Reading a series of nanobody variants against human neuroglobin

The target is human neuroglobin, an oxygen-binding heme protein found mainly in neurons. The site is a largely helical surface, together with a nearby loop and the N-terminal tail. All structures and binding effects here are inferred by computation, and none has been measured.

Neuroglobin sequence: MERPEPELIRQSWRAVSRSPLEHGTVLFARLFALEPDLLPLFQYNCRQFSSPEDCLSSPEFLDHIRKVMLVIDAAVTNVEDLSSLEEYLASLGRKHRAVGVKLSSFSTVGESLLYMLEKCLGPAFTPATRAAWSQLYGAVVQAMSRGWDGE

Starting nanobody: EVQLVESGGGLVQPGGSLRLSCAASGFSFFIFAMSWVRQAPGKGLEWIGRILIGDVTDYNPSLESLVTISRDNSKNTLYLQMNSLRAEDTATYYCARIRYRSGSSLYYVFDYWGQGTTVTVSS

Backbone model:
Amino acid sequence: MERPEPELIRQSWRAVSRSPLEHGTVLFARLFALEPDLLPLFQYNCRQFSSPEDCLSSPEFLDHIRKVMLVIDAAVTNVEDLSSLEEYLASLGRKHRAVGVKLSSFSTVGESLLYMLEKCLGPAFTPATRAAWSQLYGAVVQAMSRGWDGE
Amino acid sequence: EVQLVESGGGLVQPGGSLRLSCAASGFSFFIFAMSWVRQAPGKGLEWIGRILIGDVTDYNPSLESLVTISRDNSKNTLYLQMNSLRAEDTATYYCARIRYRSGSSLYYVFDYWGQGTTVTVSS
């Protein structure tokens, strides 16, 4: 059996995870460019951000970026068997639903993730590596989608 | 309920082209990976390819030069473009939804299938 998918993910993630905040910022900048309607969902102390630039410089939002990158890191660590994360991911799904995020927005998050990986890795982001990440992300979103069960 | 309905099959001459459609309903189409599979008369199932989240495509190497999978998330529709059709491409073509096994990113099943659309390539 071919082993490239888990190793492709591990190898590519090593480069990204050295600077998680920097790369997470690239991800979220892309996300807001593709789906601007997500920006108002980020409110801290009852204040909305007036622009993506304002949001991406906020200490509260930078903490959110760190948490997102840690979740991705956990998925990479468990790439061959996500069982230990399944309940946690379902709980994250419920939390995102509760604040008004649509399940369809996680398709846009996936596009933004792939964009960030492409910018970080350049030519090393081969079609095989892209497919491996898309498969891992699809499995993560499937687990999160349980938060929308009954809709 | 989850429904997948293929259309666009029919009679086509060798060397021709055809685009098949799969209309999806009953689930959040944007976030699911989807696959095309075909079955020639009297033969087993042959995997054609899949489209993953982020519209990343992955093909059966023997068919990669002949087919293109795409989708339109605004219409909840999956497509299979086939070119330079040959008699051996005569088959019933199915779309299927990919579901990852619980806790796995490496293994999946096709949990819902369409009824299929028949393509006949003959002179």

Numbering is sequential along each chain and follows no antibody scheme. Every change is in the nanobody, and each variant is built on and compared with the current lead, meaning the best design so far.

The first variant is F30L in CDR1, where the phenylalanine rests against target S104. The change is predicted to be favorable, and it becomes the current lead. The leucine lies against target S107, and several CDR3 hydrogen bonds rearrange. The ring may be more bulk than this spot needs, although the distant shifts could also contribute.

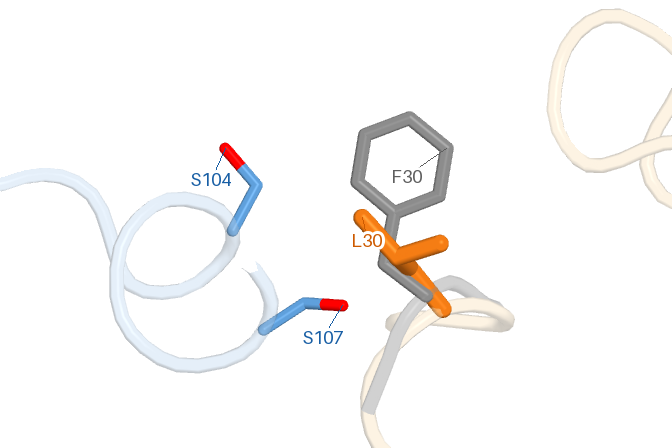
F30L beside target S104 and S107, with the old side chain gray, the new one orange and target residues blue. Only one of the repeated predictions is pictured each time, with dashes for its possible hydrogen bonds; the text counts only contacts that most of the models share.

Next, I53M in CDR2 is paired with L106S in CDR3. I53 touches target S107, S134 and Y137 and hydrogen-bonds to S134 through its backbone. L106 touches target A139 and shares a backbone hydrogen bond with E80. Together the changes yield a far looser predicted binder and are dropped. The complex cannot be modelled reliably, so there are no new contacts to read, and this variant cannot tell us which change is responsible.

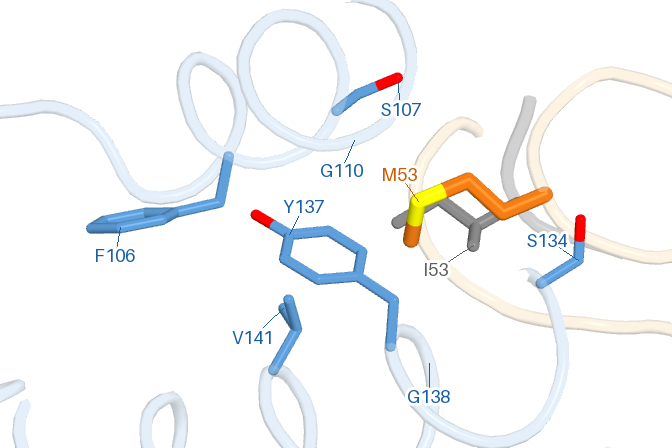
I53M with target residues including S107, S134 and Y137.

I31Y and L52T alter CDR1 and CDR2 together. I31 sits against target L103 and V141, and L52 against target A131 and S134. With both in place, predicted engagement is far worse, and the current lead stays. No dependable binding arrangement emerges. Crowding by tyrosine and lost nonpolar contact with threonine are both plausible, but neither is established.

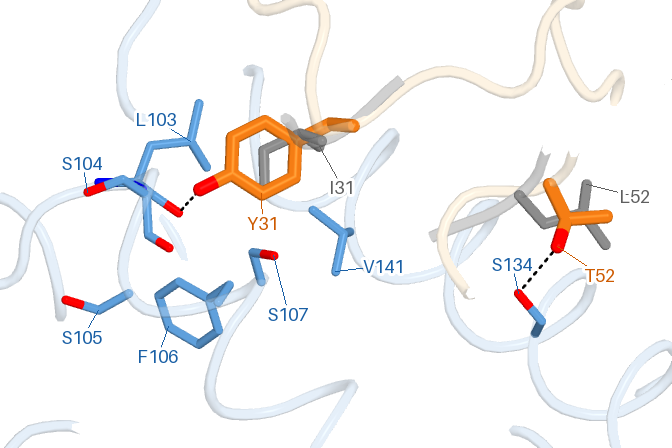
I31Y and L52T with target residues including L103, S134 and V141.

R50Y replaces a CDR2 arginine that hydrogen-bonds to target Q135. The prediction is unfavorable, so arginine stays. Tyrosine still bonds to Q135 and also leans on and bonds to target R3, but binder L52 loses its contact with target A131, and binder Y100 its packing against target Q142. Accommodating a rigid ring may cost more elsewhere than it gains locally.

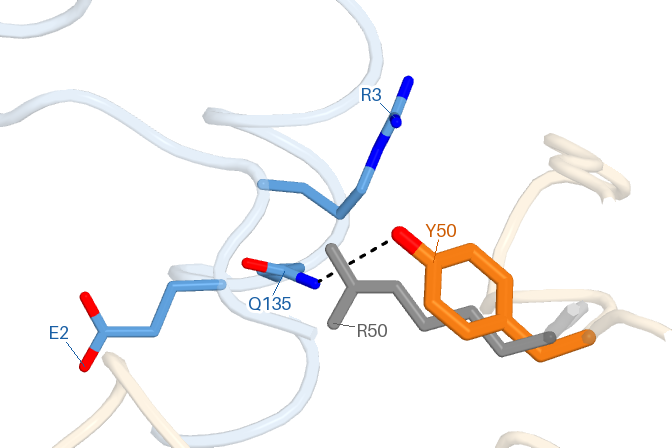
R50Y with target E2, R3 and Q135.

F110H changes a CDR3 residue that has no consistent contact with neuroglobin. It yields a predicted binder about equivalent to the current lead and is not carried forward. Histidine makes no lasting contact either, which probably explains the indifference despite some reshuffling elsewhere.

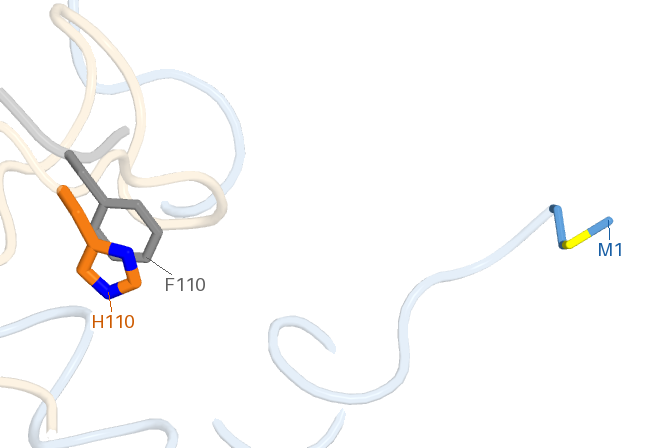
F110H with target M1.

I53M now comes alone, replacing the isoleucine that meets target S107, S134 and Y137. With it in place, the target is predicted to be engaged worse, so I53 stays. Methionine keeps the backbone bond to S134 and the contacts with S107 and Y137, but trades packing against S134 for target V141. A compact, branched side chain may fit this helical surface better than a long, flexible one. The loss is smaller than in the earlier pair, suggesting that L106S adds harm there.

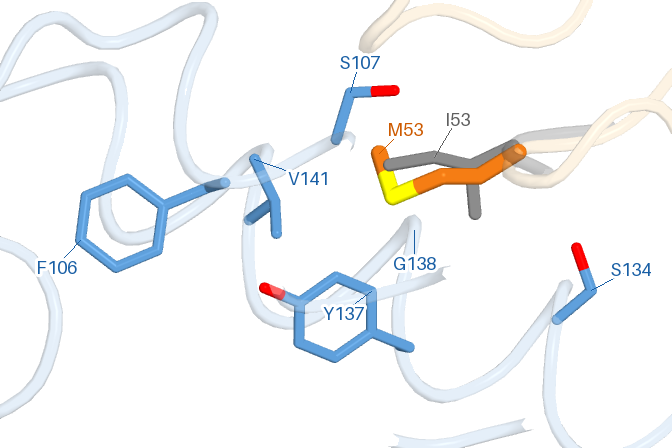
I53M with target residues including S107, S134, Y137 and V141.

G103N adds a side chain in CDR3, where glycine only grazes target D81. There is essentially no predicted effect, and glycine is kept. Asparagine merely brushes target D81 and S83, so the position seems to have spare room but little for an amide to grip.

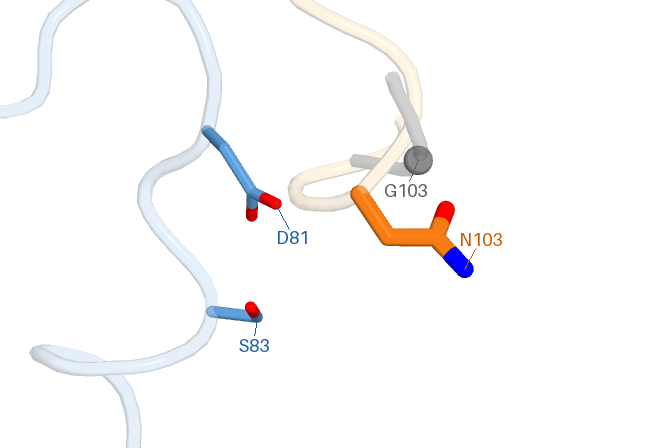
G103N with target D81 and S83.

S28T in CDR1 comes with S102L in CDR3. S28 hardly reaches target L103, while S102 lies against target D81 and S83 and hydrogen-bonds to the backbone of target L82. The pair yields a far tighter predicted binder and becomes the current lead. T28 settles against target L103 and S104. L102 forms backbone-to-backbone hydrogen bonds with target L82 and S83 and contacts L82, E86 and A139. Leucine plausibly covers nonpolar surface that serine cannot, and threonine's extra methyl may help too, but this variant does not separate their contributions.

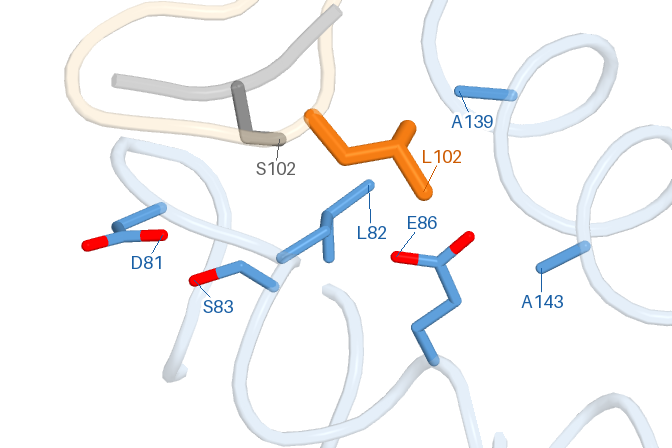
S102L with target residues including L82, S83, E86 and A139.

L102H replaces that leucine where it meets target L82, S83, E86 and A139. With histidine in place, modelled engagement is far worse, and leucine stays. Histidine touches and hydrogen-bonds to E86, but the position loses its backbone bonds and its contacts with L82 and A139. A polar bond to a surface glutamate is probably poor payment for that buried nonpolar surface, since water can already satisfy both partners.

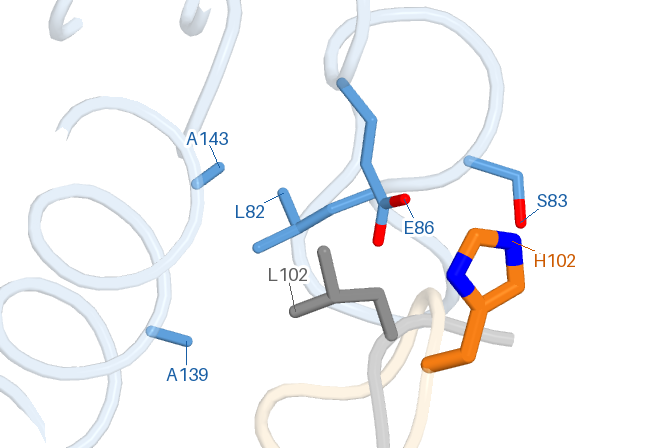
L102H with target residues including L82, E86 and A139.

R50T and L52Q both fall in CDR2. In the current lead, R50 forms a salt bridge with target E2 and a hydrogen bond with Q135, while L52 covers target A131 and S134. The pair is predicted to be strongly unfavorable and is dropped. T50 has no stable contact, Q52 keeps only S134, and neighboring binder I53 loses its hold on S134, backbone bond included. Shortening one side chain and making the other polar seems to loosen the loop's grip, though the blame cannot be divided.

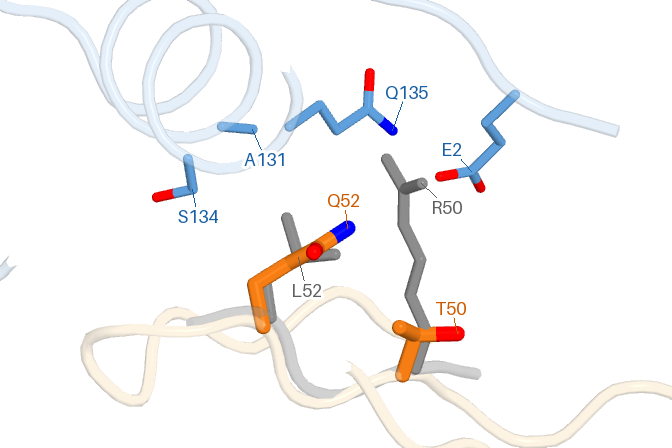
R50T and L52Q with target E2, A131, S134 and Q135.

I31T puts a smaller, more polar residue where isoleucine touches target L103 and V141. It yields a binder computed to be about equal to the current lead, which keeps I31. Threonine reaches the same target residues. Both side chains branch at the beta carbon, so shape may matter more here than being entirely nonpolar.

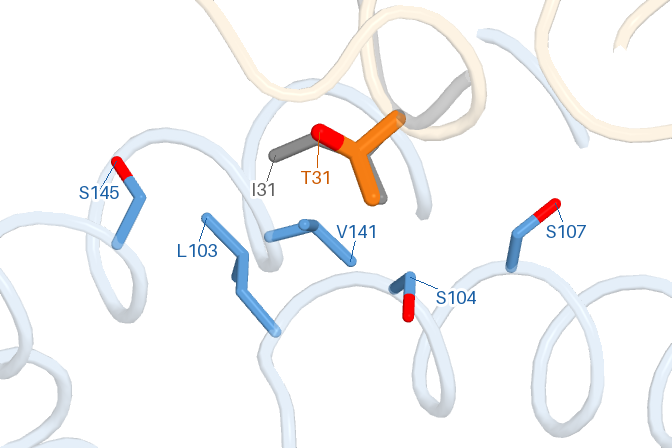
I31T with target residues including L103 and V141.

G54Y replaces a CDR2 glycine that just skims target E111. With tyrosine in place, the target is predicted to be engaged worse, and glycine stays. The new residue hydrogen-bonds to the backbone of target S107 and E111 and also contacts G110, L114 and Y137. However, the nanobody shifts on the target, and binder R50 loses its bond to target Q135. The likely lesson is that a residue can collect contacts of its own while displacing more useful ones.

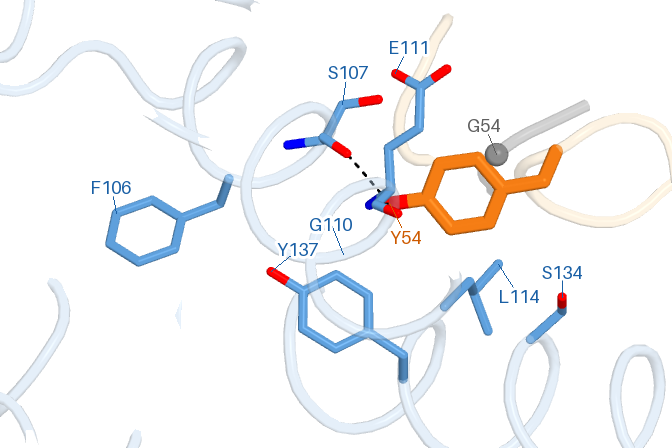
G54Y with target residues including S107, G110, E111, L114 and Y137.

L30S returns to CDR1, where leucine now lies against target S104 and S107. The prediction is favorable, and this becomes the current lead. S30 hydrogen-bonds to S107 through its backbone. Binder I31 gains target F106, while binder I53 exchanges packing against target S107 and S134 for G110. Phenylalanine, leucine and serine rank progressively better here, which suggests that less bulk lets the loop settle against the helix.

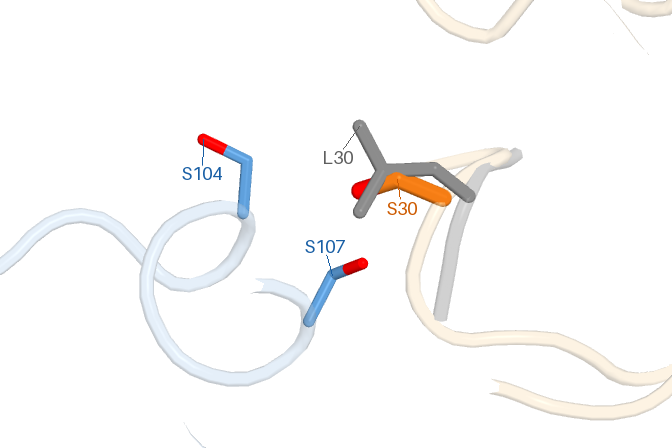
L30S with target S104 and S107.

V56L lengthens a CDR2 side chain nestled among target R130, A131 and S134. It yields a looser predicted binder, so valine stays. Of those contacts, leucine keeps only A131. Valine branches closer to the backbone and apparently fits this spot in a way that the longer residue cannot.

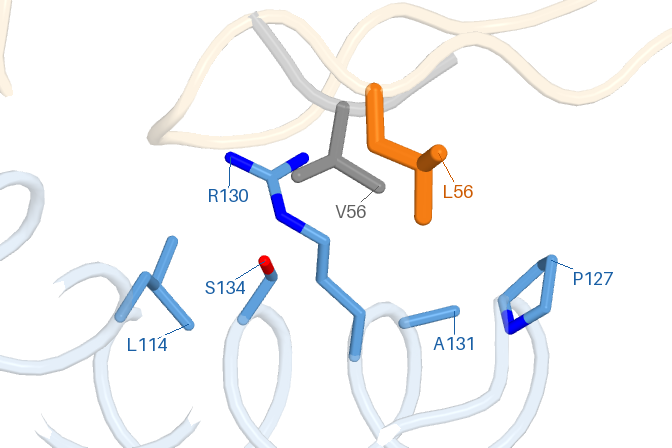
V56L with target residues including R130, A131 and S134.

Another pairing combines I53M with L106Y. I53 now touches target G110 and Y137 and bonds through its backbone to S134. L106 sits among target P4, L82, L136 and A139, with a backbone bond to Q135. With both changes, computed engagement is worse, and neither is kept. M53 exchanges G110 for target S107, while Y106 retains the nonpolar contacts but loses the Q135 bond. Since I53M alone is unfavorable in an earlier lead, tyrosine need not be the cause.

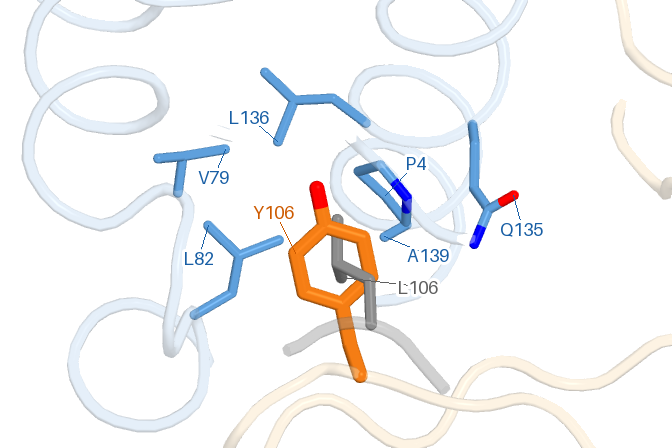
L106Y with target residues including P4, L82, Q135, L136 and A139.

Y108F removes the hydroxyl from a CDR3 tyrosine that rests on target M1. No appreciable effect is predicted, and the current lead stands. Phenylalanine makes only glancing contact with target Q135, and binder Y107 also lets go of M1. Those contacts with the tip of the target's tail probably contribute little.

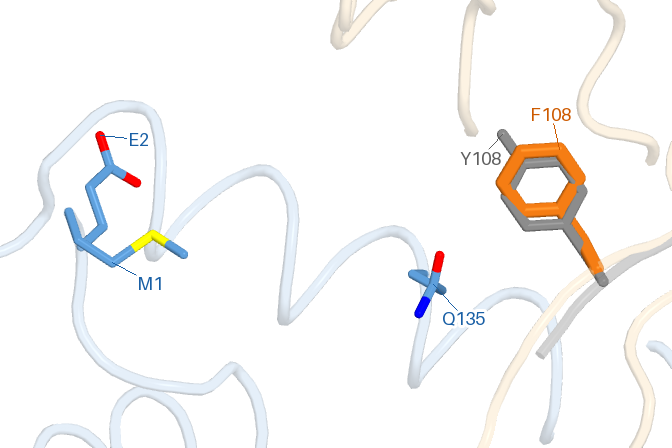
Y108F with target M1, E2 and Q135.

The best design overall carries S28T, F30S and S102L relative to the start. It is predicted to bind far better than the starting nanobody, and its interface is modelled with confidence.

Final nanobody: EVQLVESGGGLVQPGGSLRLSCAASGFTFSIFAMSWVRQAPGKGLEWIGRILIGDVTDYNPSLESLVTISRDNSKNTLYLQMNSLRAEDTATYYCARIRYRLGSSLYYVFDYWGQGTTVTVSS

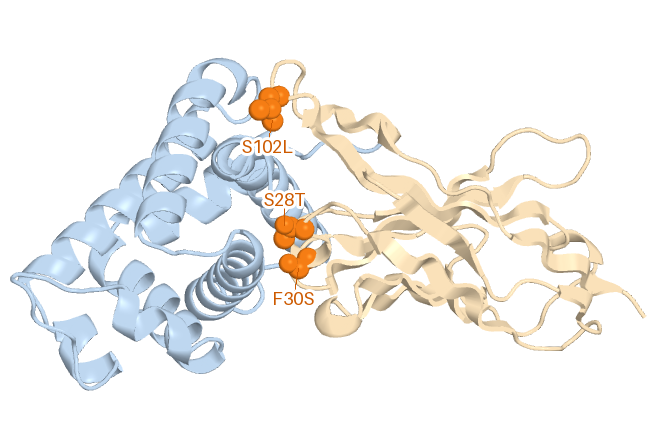
The whole final complex, with neuroglobin pale blue, the nanobody pale orange and side chains that differ from the start as orange spheres.

Taken together, the predictions favor a binder that brings all three CDRs onto neuroglobin with well-fitted side chains and backbone hydrogen bonds. In CDR3, they favor leucine at 102 against target L82 and A139, beside a nonpolar residue at 106 among target P4, L82, L136 and A139, although 106 is never varied alone. Binder Y100 lies along the target helix from Q135 to Q142, and binder S105 bonds to the backbone of target E80, but alternatives at those positions are untested.

In CDR2, the predictions favor arginine at 50 reaching target Q135, leucine at 52 over target S134, and beta-branched isoleucine and valine at 53 and 56, with glycine at 54. In CDR1, they favor a small residue at 30 and accept isoleucine or threonine at 31 against target L103 and V141. Threonine at 28 fits, though its own share is unknown. Binder positions 103, 108 and 110 tolerate the changes tried without gaining from them. The things to avoid, on these predictions, are aromatic bulk at 30, 50 or 54, longer side chains at 53 or 56, histidine at 102, and the paired changes that put a polar residue at 52.